# Nanobody design against a Bacillota GNAT family acetyltransferase

The nanobody covers an exposed β-strand of a GNAT family acetyltransferase from Bacillota, along with nearby loop and helix residues. This surface offers backbone hydrogen bonds and small nonpolar patches among lysines and acidic side chains.

Target sequence: MIESAKISLNFVKKEPFTGSYKGMRYRLHKGEDEIVTTVWPEPFCYEKTADELKTVKKFELTPEGKEEAVKWLNEEYESHFVRKL

Starting nanobody: QVQLVESGGGLVQAGGSLRLSCAASGSSVSLLLMGWYRQAPGKQRELVAAISYKGNTNYADSVKGRFTISRGNAKNTVYLQMNSLSVEDTAVYYCAASEVYYPRLVDYEAGYNYWGQGTQVTVSS

Co-folded model of the target and the binder:
Amino acid sequence: MIESAKISLNFVKKEPFTGSYKGMRYRLHKGEDEIVTTVWPEPFCYEKTADELKTVKKFELTPEGKEEAVKWLNEEYESHFVRKL
Amino acid sequence: QVQLVESGGGLVQAGGSLRLSCAASGSSVSLLLMGWYRQAPGKQRELVAAISYKGNTNYADSVKGRFTISRGNAKNTVYLQMNSLSVEDTAVYYCAASEVYYPRLVDYEAGYNYWGQGTQVTVSS
């Protein structure tokens, strides 16, 4: 599973954070005043992946919002990236 | 749960203007995909305007240049400013929202989980 402790909110406030988990690529970045969380299938990076392949959810720019973002990443993995789609 | 309540509908003369409001509760409009749909008698419900997750606005061709969608984060409300109204704009207008942006559904009703009750807009000639 994707571990919340390995993702720093302070880092996300300054720079996009990207990662991968078993074929699911993901990115957290600061929007205007929220965490914009994006998932897409491998193999391309965020910039080279067509927007039509990206699923997005926004969360509050707070420690609690970061926890909810990581929870959502794990839910998206289980629901859409474990080979039953 | 997200709840949406539309207001601002009514009767207006052709060439006139009207502003619709969609008040949200249960979540912040800044966290939602938000859109406006309309349904005229005998027609399918159609997208009028939406704000994407990137902040870009998207409009149906029939309303471009006349309608403007915007957010009022302080009031947790989304607006539809409608200018230069014509009889063809007569419809029930619905506010729609989703917590998740699914790219293949953004132009379809299935991409929106929450809907208001609708507000009637009637344009007289």

Structures and outcomes are computed, not measured: binding changes reflect how a structure predictor scores each variant's interface. Each step mutates the template, the best design so far, and is compared with it. Target residues are marked as such; all others belong to the nanobody.

## 1. Y102I

Y102I scores far below the template, which is still the starting design. Tyr102 in CDR3 rests against target Thr55, and with isoleucine the model finds no reliable binding mode. A shorter, branched side chain probably cannot replace the broad phenol ring.

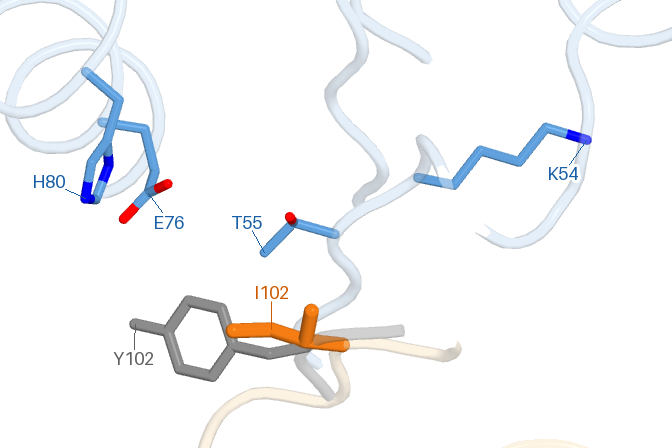
Y102I near target Thr55, Glu76 and His80, with the old side chain gray, the new one orange and target residues blue. Throughout, dashed lines are the polar contacts of just the one model drawn; the discussion ignores those that don't recur across predictions.

## 2. K54I + V100T

K54I + V100T lands far below the template. Lys54 in CDR2 forms a salt bridge with target Asp51, while Val100 in CDR3 lies against target Lys57. The variant, which has no dependable placement, loses the charge and makes a nonpolar contact more polar. Either change could be responsible.

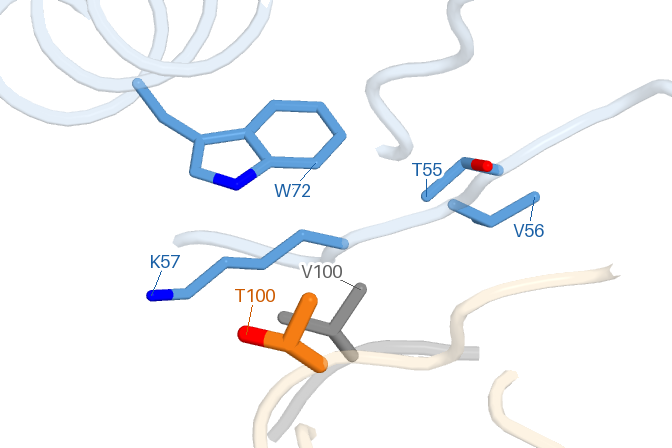
V100T overlaid on the template's pose, near target Lys57 and Trp72.

## 3. L31Q + P103F

With L31Q + P103F, the design scores far below the template. Leu31 in CDR1 nestles among target Glu34, Lys58, Phe59 and Glu60, and Pro103 in CDR3 meets target Glu52 and Lys54. Afterwards the pose is uncertain. Glutamine adds polarity, and phenylalanine trades backbone rigidity for bulk, but their effects cannot be separated.

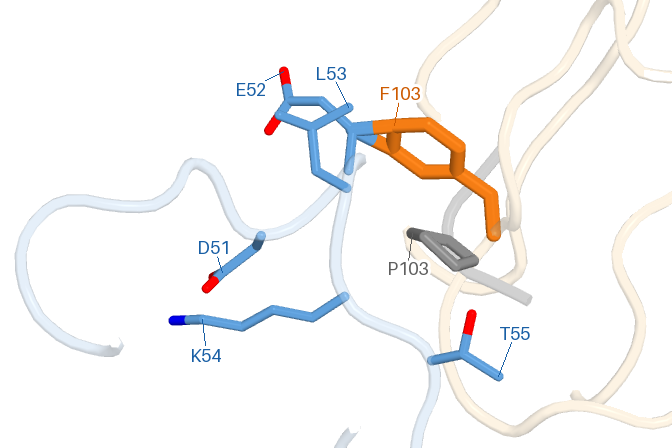
P103F beside target Glu52 and Lys54.

## 4. Y53W + Y102I

Y53W + Y102I also scores far below the template. Tyr53 in CDR2 lies across target Val56 and Lys58, and its backbone hydrogen-bonds to that lysine. No convincing complex emerges. Since Y102I does this alone, the step says little about tryptophan.

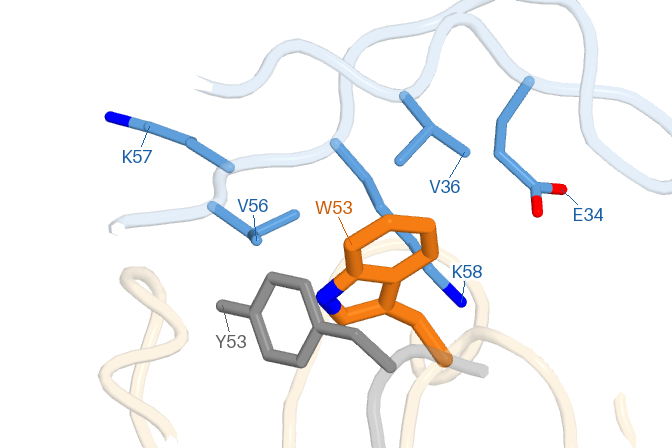
Y53W overlaid on the template's pose, near target Val36, Val56 and Lys58.

## 5. N56I + Y102T

The pair N56I + Y102T falls far below the template. Asn56 in CDR2 has no lasting target contact, so removing the Tyr102 ring from target Thr55 is the likelier reason that the nanobody cannot be placed. Neither mutation is isolated here.

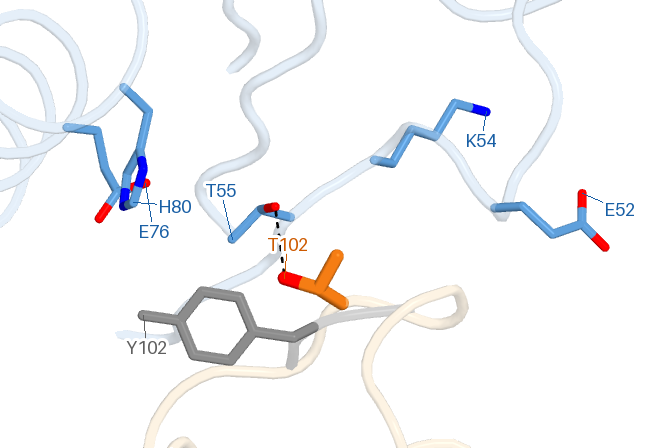
Y102T near target Thr55, Glu76 and His80.

## 6. Y101M

Y101M scores far below the template. Tyr101 in CDR3 makes a main-chain hydrogen bond with the backbone of target Val56 and also leans on that residue. Methionine has the same backbone groups yet gives no settled pose, suggesting that the ring helps hold the pairing in place.

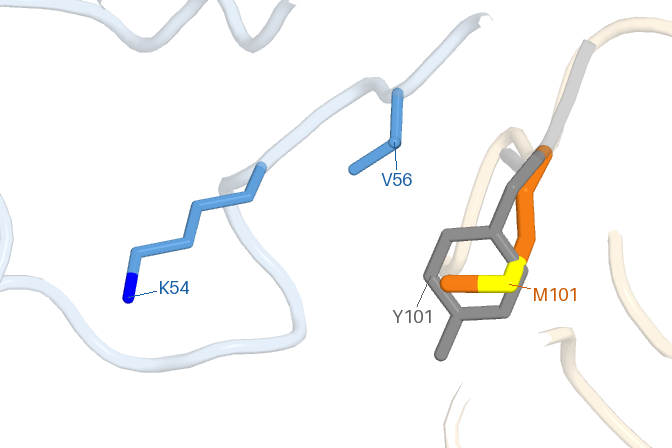
Y101M beside target Lys54 and Val56.

## 7. L31G

L31G puts the design far below the template. Glycine removes the side chain that sits against target Glu34 and the stretch from target Lys58 to Glu60, and the docking becomes unreliable. Lost packing, a looser CDR1 or both may be the cause.

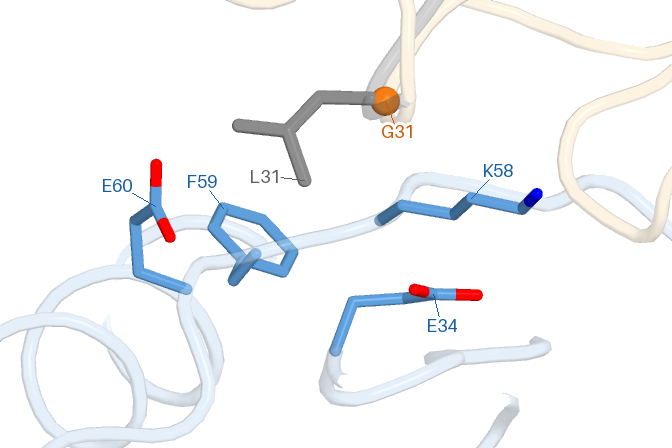
L31G overlaid on the template's pose, with target Glu34, Lys58, Phe59 and Glu60.

## 8. S30K + Y101G

S30K + Y101G comes out far below the template. Ser30 in CDR1 only grazes target Lys58, where a lysine could bring charge repulsion, and glycine strips the Tyr101 ring from target Val56. The lack of a clear pose fits step 6, though either mutation may contribute.

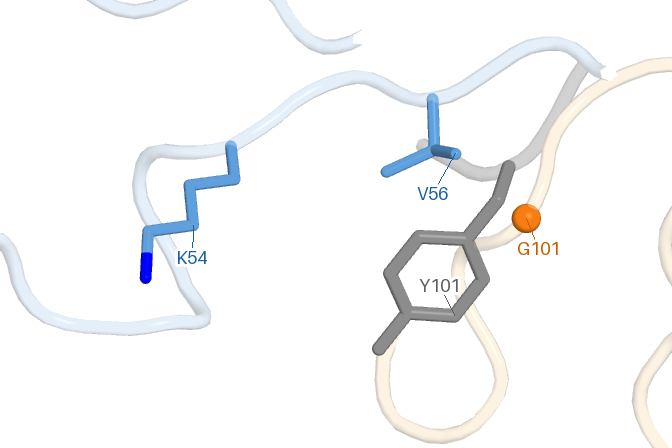
Y101G overlaid on the template's pose, beside target Lys54 and Val56.

## 9. N113D

N113D scores about level with the template and is not kept. Neither asparagine nor aspartate at this CDR3 position holds a contact with the target, which probably explains why the added charge matters little.

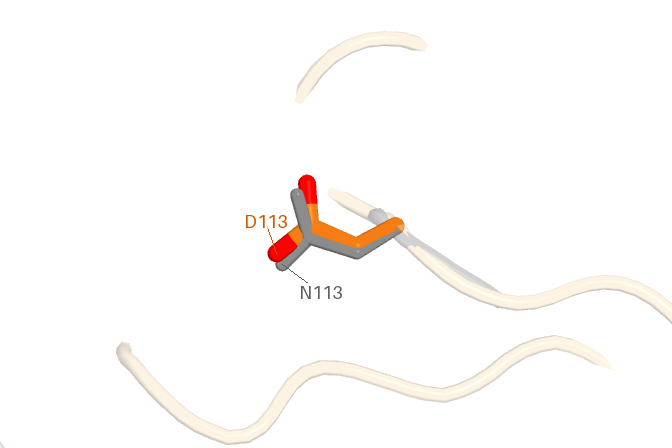
N113D, with no target residue close enough to draw.

## 10. V29S

V29S scores above the template and becomes the new one. Neither valine nor serine at this CDR1 position touches the target consistently, but contacts change elsewhere. Leu31 leaves target Lys58, Phe59 and Glu60, Leu32 settles onto target Val56 and Lys58, and Tyr102 gains a hydrogen bond to target Glu76. The benefit looks indirect: a smaller, polar residue may let the loop rearrange.

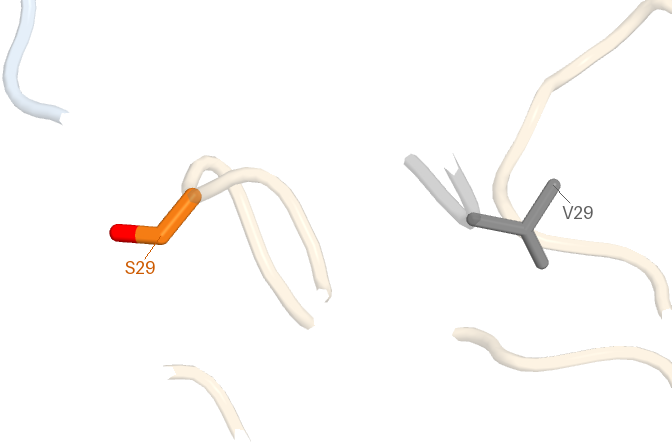
V29S with the old nanobody overlaid on the new pose and no target residue near enough to draw.

## 11. P103S

P103S drops far below the new template. Proline's contacts with target Glu52 and Lys54 give way to an undefined pose. Small serine fares as poorly as the phenylalanine-containing pair in step 3, so proline's shape or backbone restraint probably matters more than size alone.

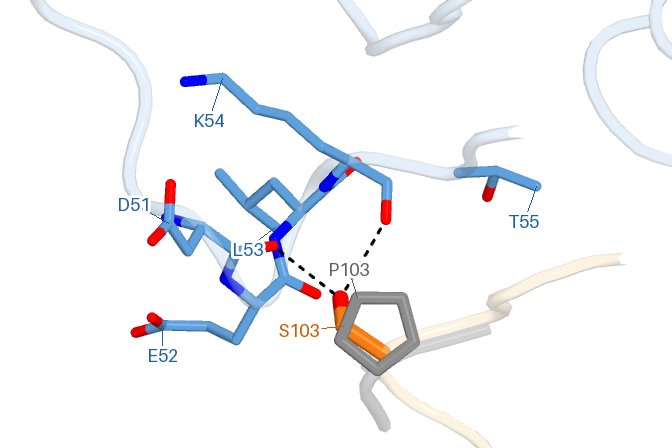
P103S beside target Glu52 and Lys54.

## 12. K54S

K54S scores far below the template. Nanobody Lys54 now only brushes target Asp51, yet with serine the model cannot place the nanobody reliably. So light a contact does not explain the loss, although longer-range attraction to the aspartate may matter.

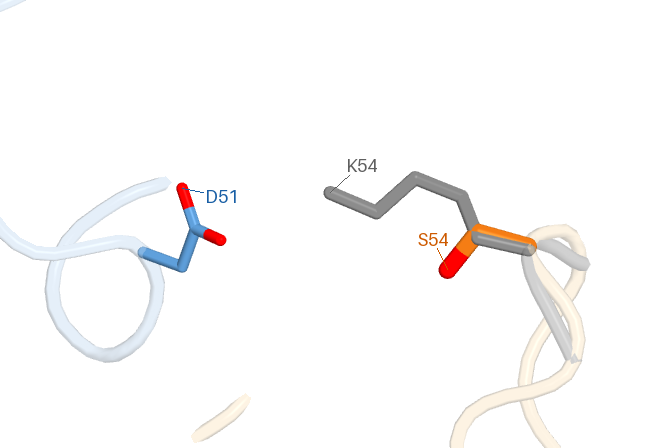
K54S overlaid on the template's pose, near target Asp51.

## 13. R104K

R104K roughly ties with the template and is not carried forward. Arg104 in CDR3 forms a salt bridge with target Glu52, whereas lysine just skims target Glu52 and Leu53. That bridge seems dispensable, at least while the positive charge remains.

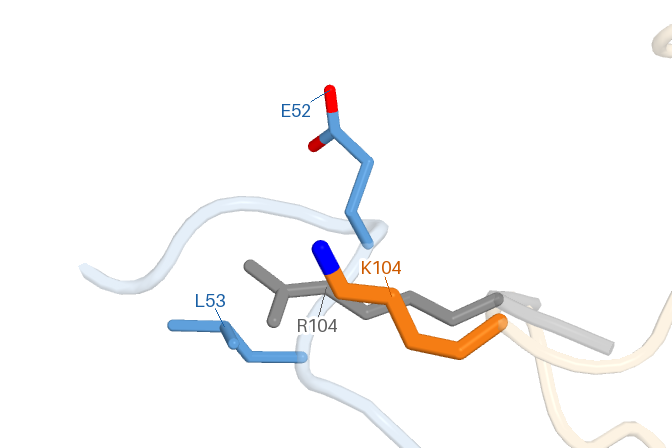
R104K beside target Glu52 and Leu53.

## 14. S28G + L32P

S28G + L32P scores above the template, and both CDR1 mutations are carried forward. Ser28 has no stable contact, while Gly28 lightly touches target Glu60. Leu32 lies along target Val56, Lys57 and Lys58, while Pro32 only just reaches the valine.

Meanwhile Ser29 comes to rest against target Lys58 and Phe59 and hydrogen-bonds to that lysine's backbone. Flexible glycine and rigid proline may reshape the loop to bring the serine to the strand, but neither can be credited alone.

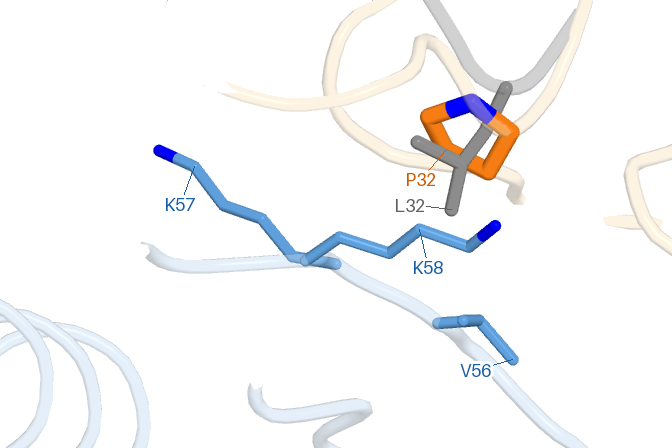
L32P beside target Val56, Lys57 and Lys58.

## 15. N56S + Y102T

N56S + Y102T scores below the template. Ser56 loses asparagine's faint contact with target Asp51. Tyr102 fits against target Thr55, Glu76 and His80 and hydrogen-bonds to the glutamate, whereas Thr102 only hydrogen-bonds to target Thr55. Pro103 also leaves target Lys54.

Tyr53 gains contact with target Val36 and Glu99 forms a salt bridge with target Lys57, but these apparently do not compensate. Threonine's short reach is a plausible cause, though it is not tested alone.

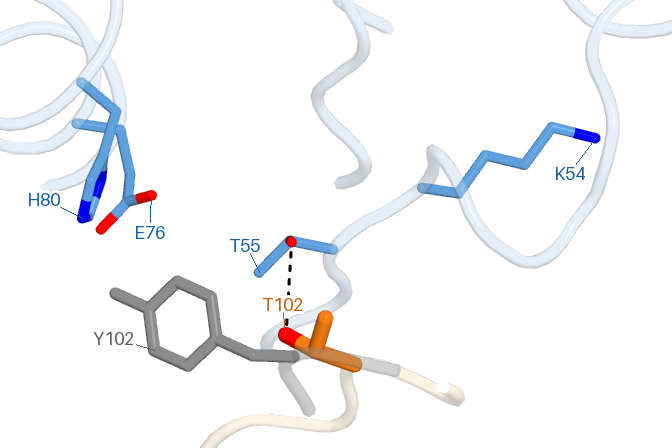
Y102T near target Lys54, Thr55, Glu76 and His80.

## 16. P32W

P32W takes the design far below the template. Pro32 hardly touches target Val56, so there is little direct contact to lose, yet tryptophan leaves no trustworthy pose. It may crowd the strand or distort CDR1 where the smaller leucine and proline both fit.

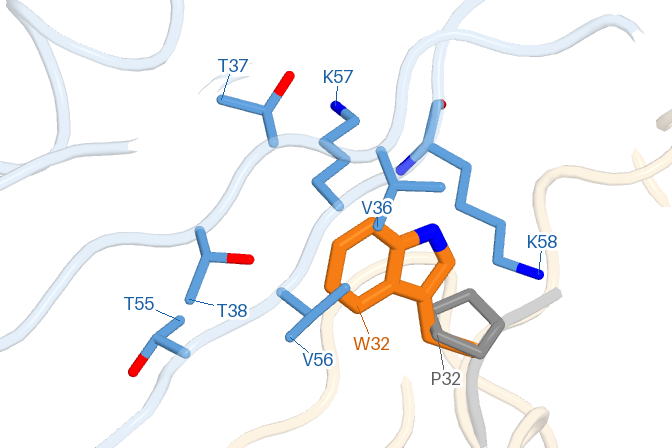
P32W overlaid on the template's pose, near target Val36, Val56, Lys57 and Lys58.

## 17. E99W

E99W scores far below the template. Glu99 in CDR3 sits at the fringe of target Val56, Lys57 and Lys58. With tryptophan the nanobody shifts: Trp99 lies against target Arg83, and Ser29 loses its hold on target Lys58 and Phe59. The large ring probably does not fit the original arrangement.

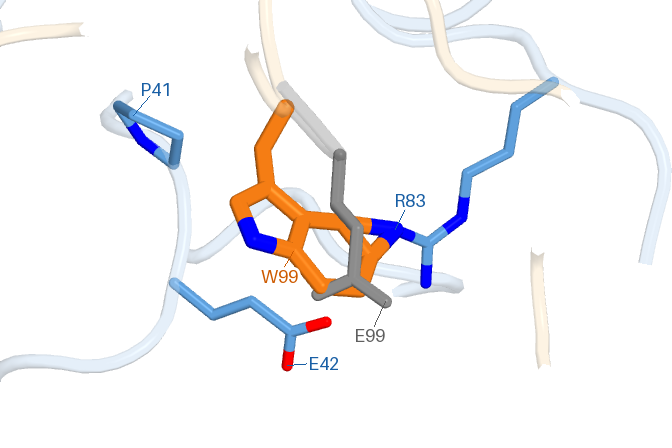
E99W with the old nanobody overlaid on the new pose, near target Pro41, Glu42 and Arg83.

## 18. Y102F

Y102F ends up far below the template. Phenylalanine retains the ring that meets target Thr55, Glu76 and His80 but lacks the hydroxyl, and no reliable complex is predicted. This points to the hydrogen bond with target Glu76 as an important anchor in this template.

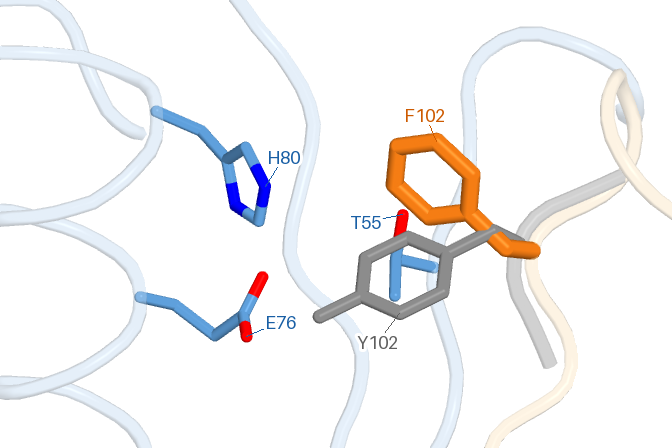
Y102F beside target Thr55, Glu76 and His80.

## 19. V100T + Y102G

V100T + Y102G scores far below the template. Threonine puts a hydroxyl where Val100 presses against target Lys57 and Trp72, and glycine removes the Tyr102 side chain that reaches target Glu76. The pose is unresolved. Given step 18, losing tyrosine could suffice, so the effect of V100T remains unknown.

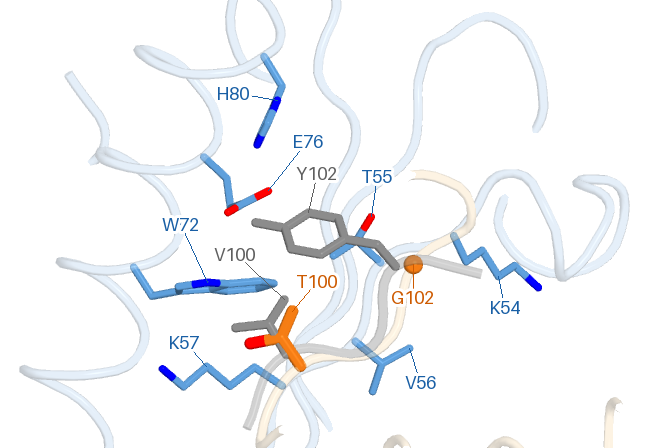
V100T + Y102G near target Thr55, Lys57, Trp72, Glu76 and His80.

## The final design

The best design comes from step 14 and carries S28G + V29S + L32P. It scores far above the start, and its interface is predicted with moderate confidence.

Final sequence: QVQLVESGGGLVQAGGSLRLSCAASGSGSSLPLMGWYRQAPGKQRELVAAISYKGNTNYADSVKGRFTISRGNAKNTVYLQMNSLSVEDTAVYYCAASEVYYPRLVDYEAGYNYWGQGTQVTVSS

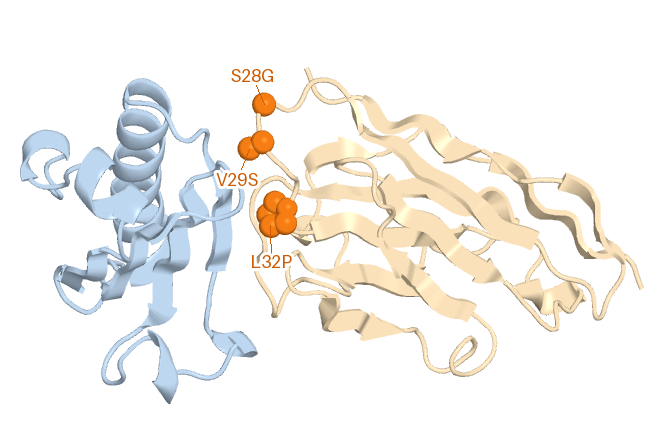
The final complex, with the target pale blue, the nanobody pale orange and side chains that differ from the start as orange spheres.

## What this target wants from a binder

The predictions favor a CDR3 that pairs with the target strand. Nonpolar Val100 meets target Lys57 and Trp72, aromatic Tyr101 pairs with target Val56, and rigid Pro103 sits against target Glu52 and Lys54. Position 102 calls for tyrosine, with both the reach and the hydroxyl to bond to target Glu76.

In CDR2, they favor positive Lys54 opposite target Asp51, with Tyr53 over target Val56 and Lys58. The case for Tyr53 and Val100 rests mainly on contacts, since neither is mutated alone.

The predicted gains come from compact residues in CDR1. With Gly28 and Pro32 in place, Ser29 reaches the backbone of target Lys58, and Ser30 hydrogen-bonds to target Glu34 and Lys58.

The predictions disfavor tryptophan at nanobody positions 32 and 99, glycine at 31 in the starting loop, loss of the charge at 54, and every replacement tried at 101 to 103.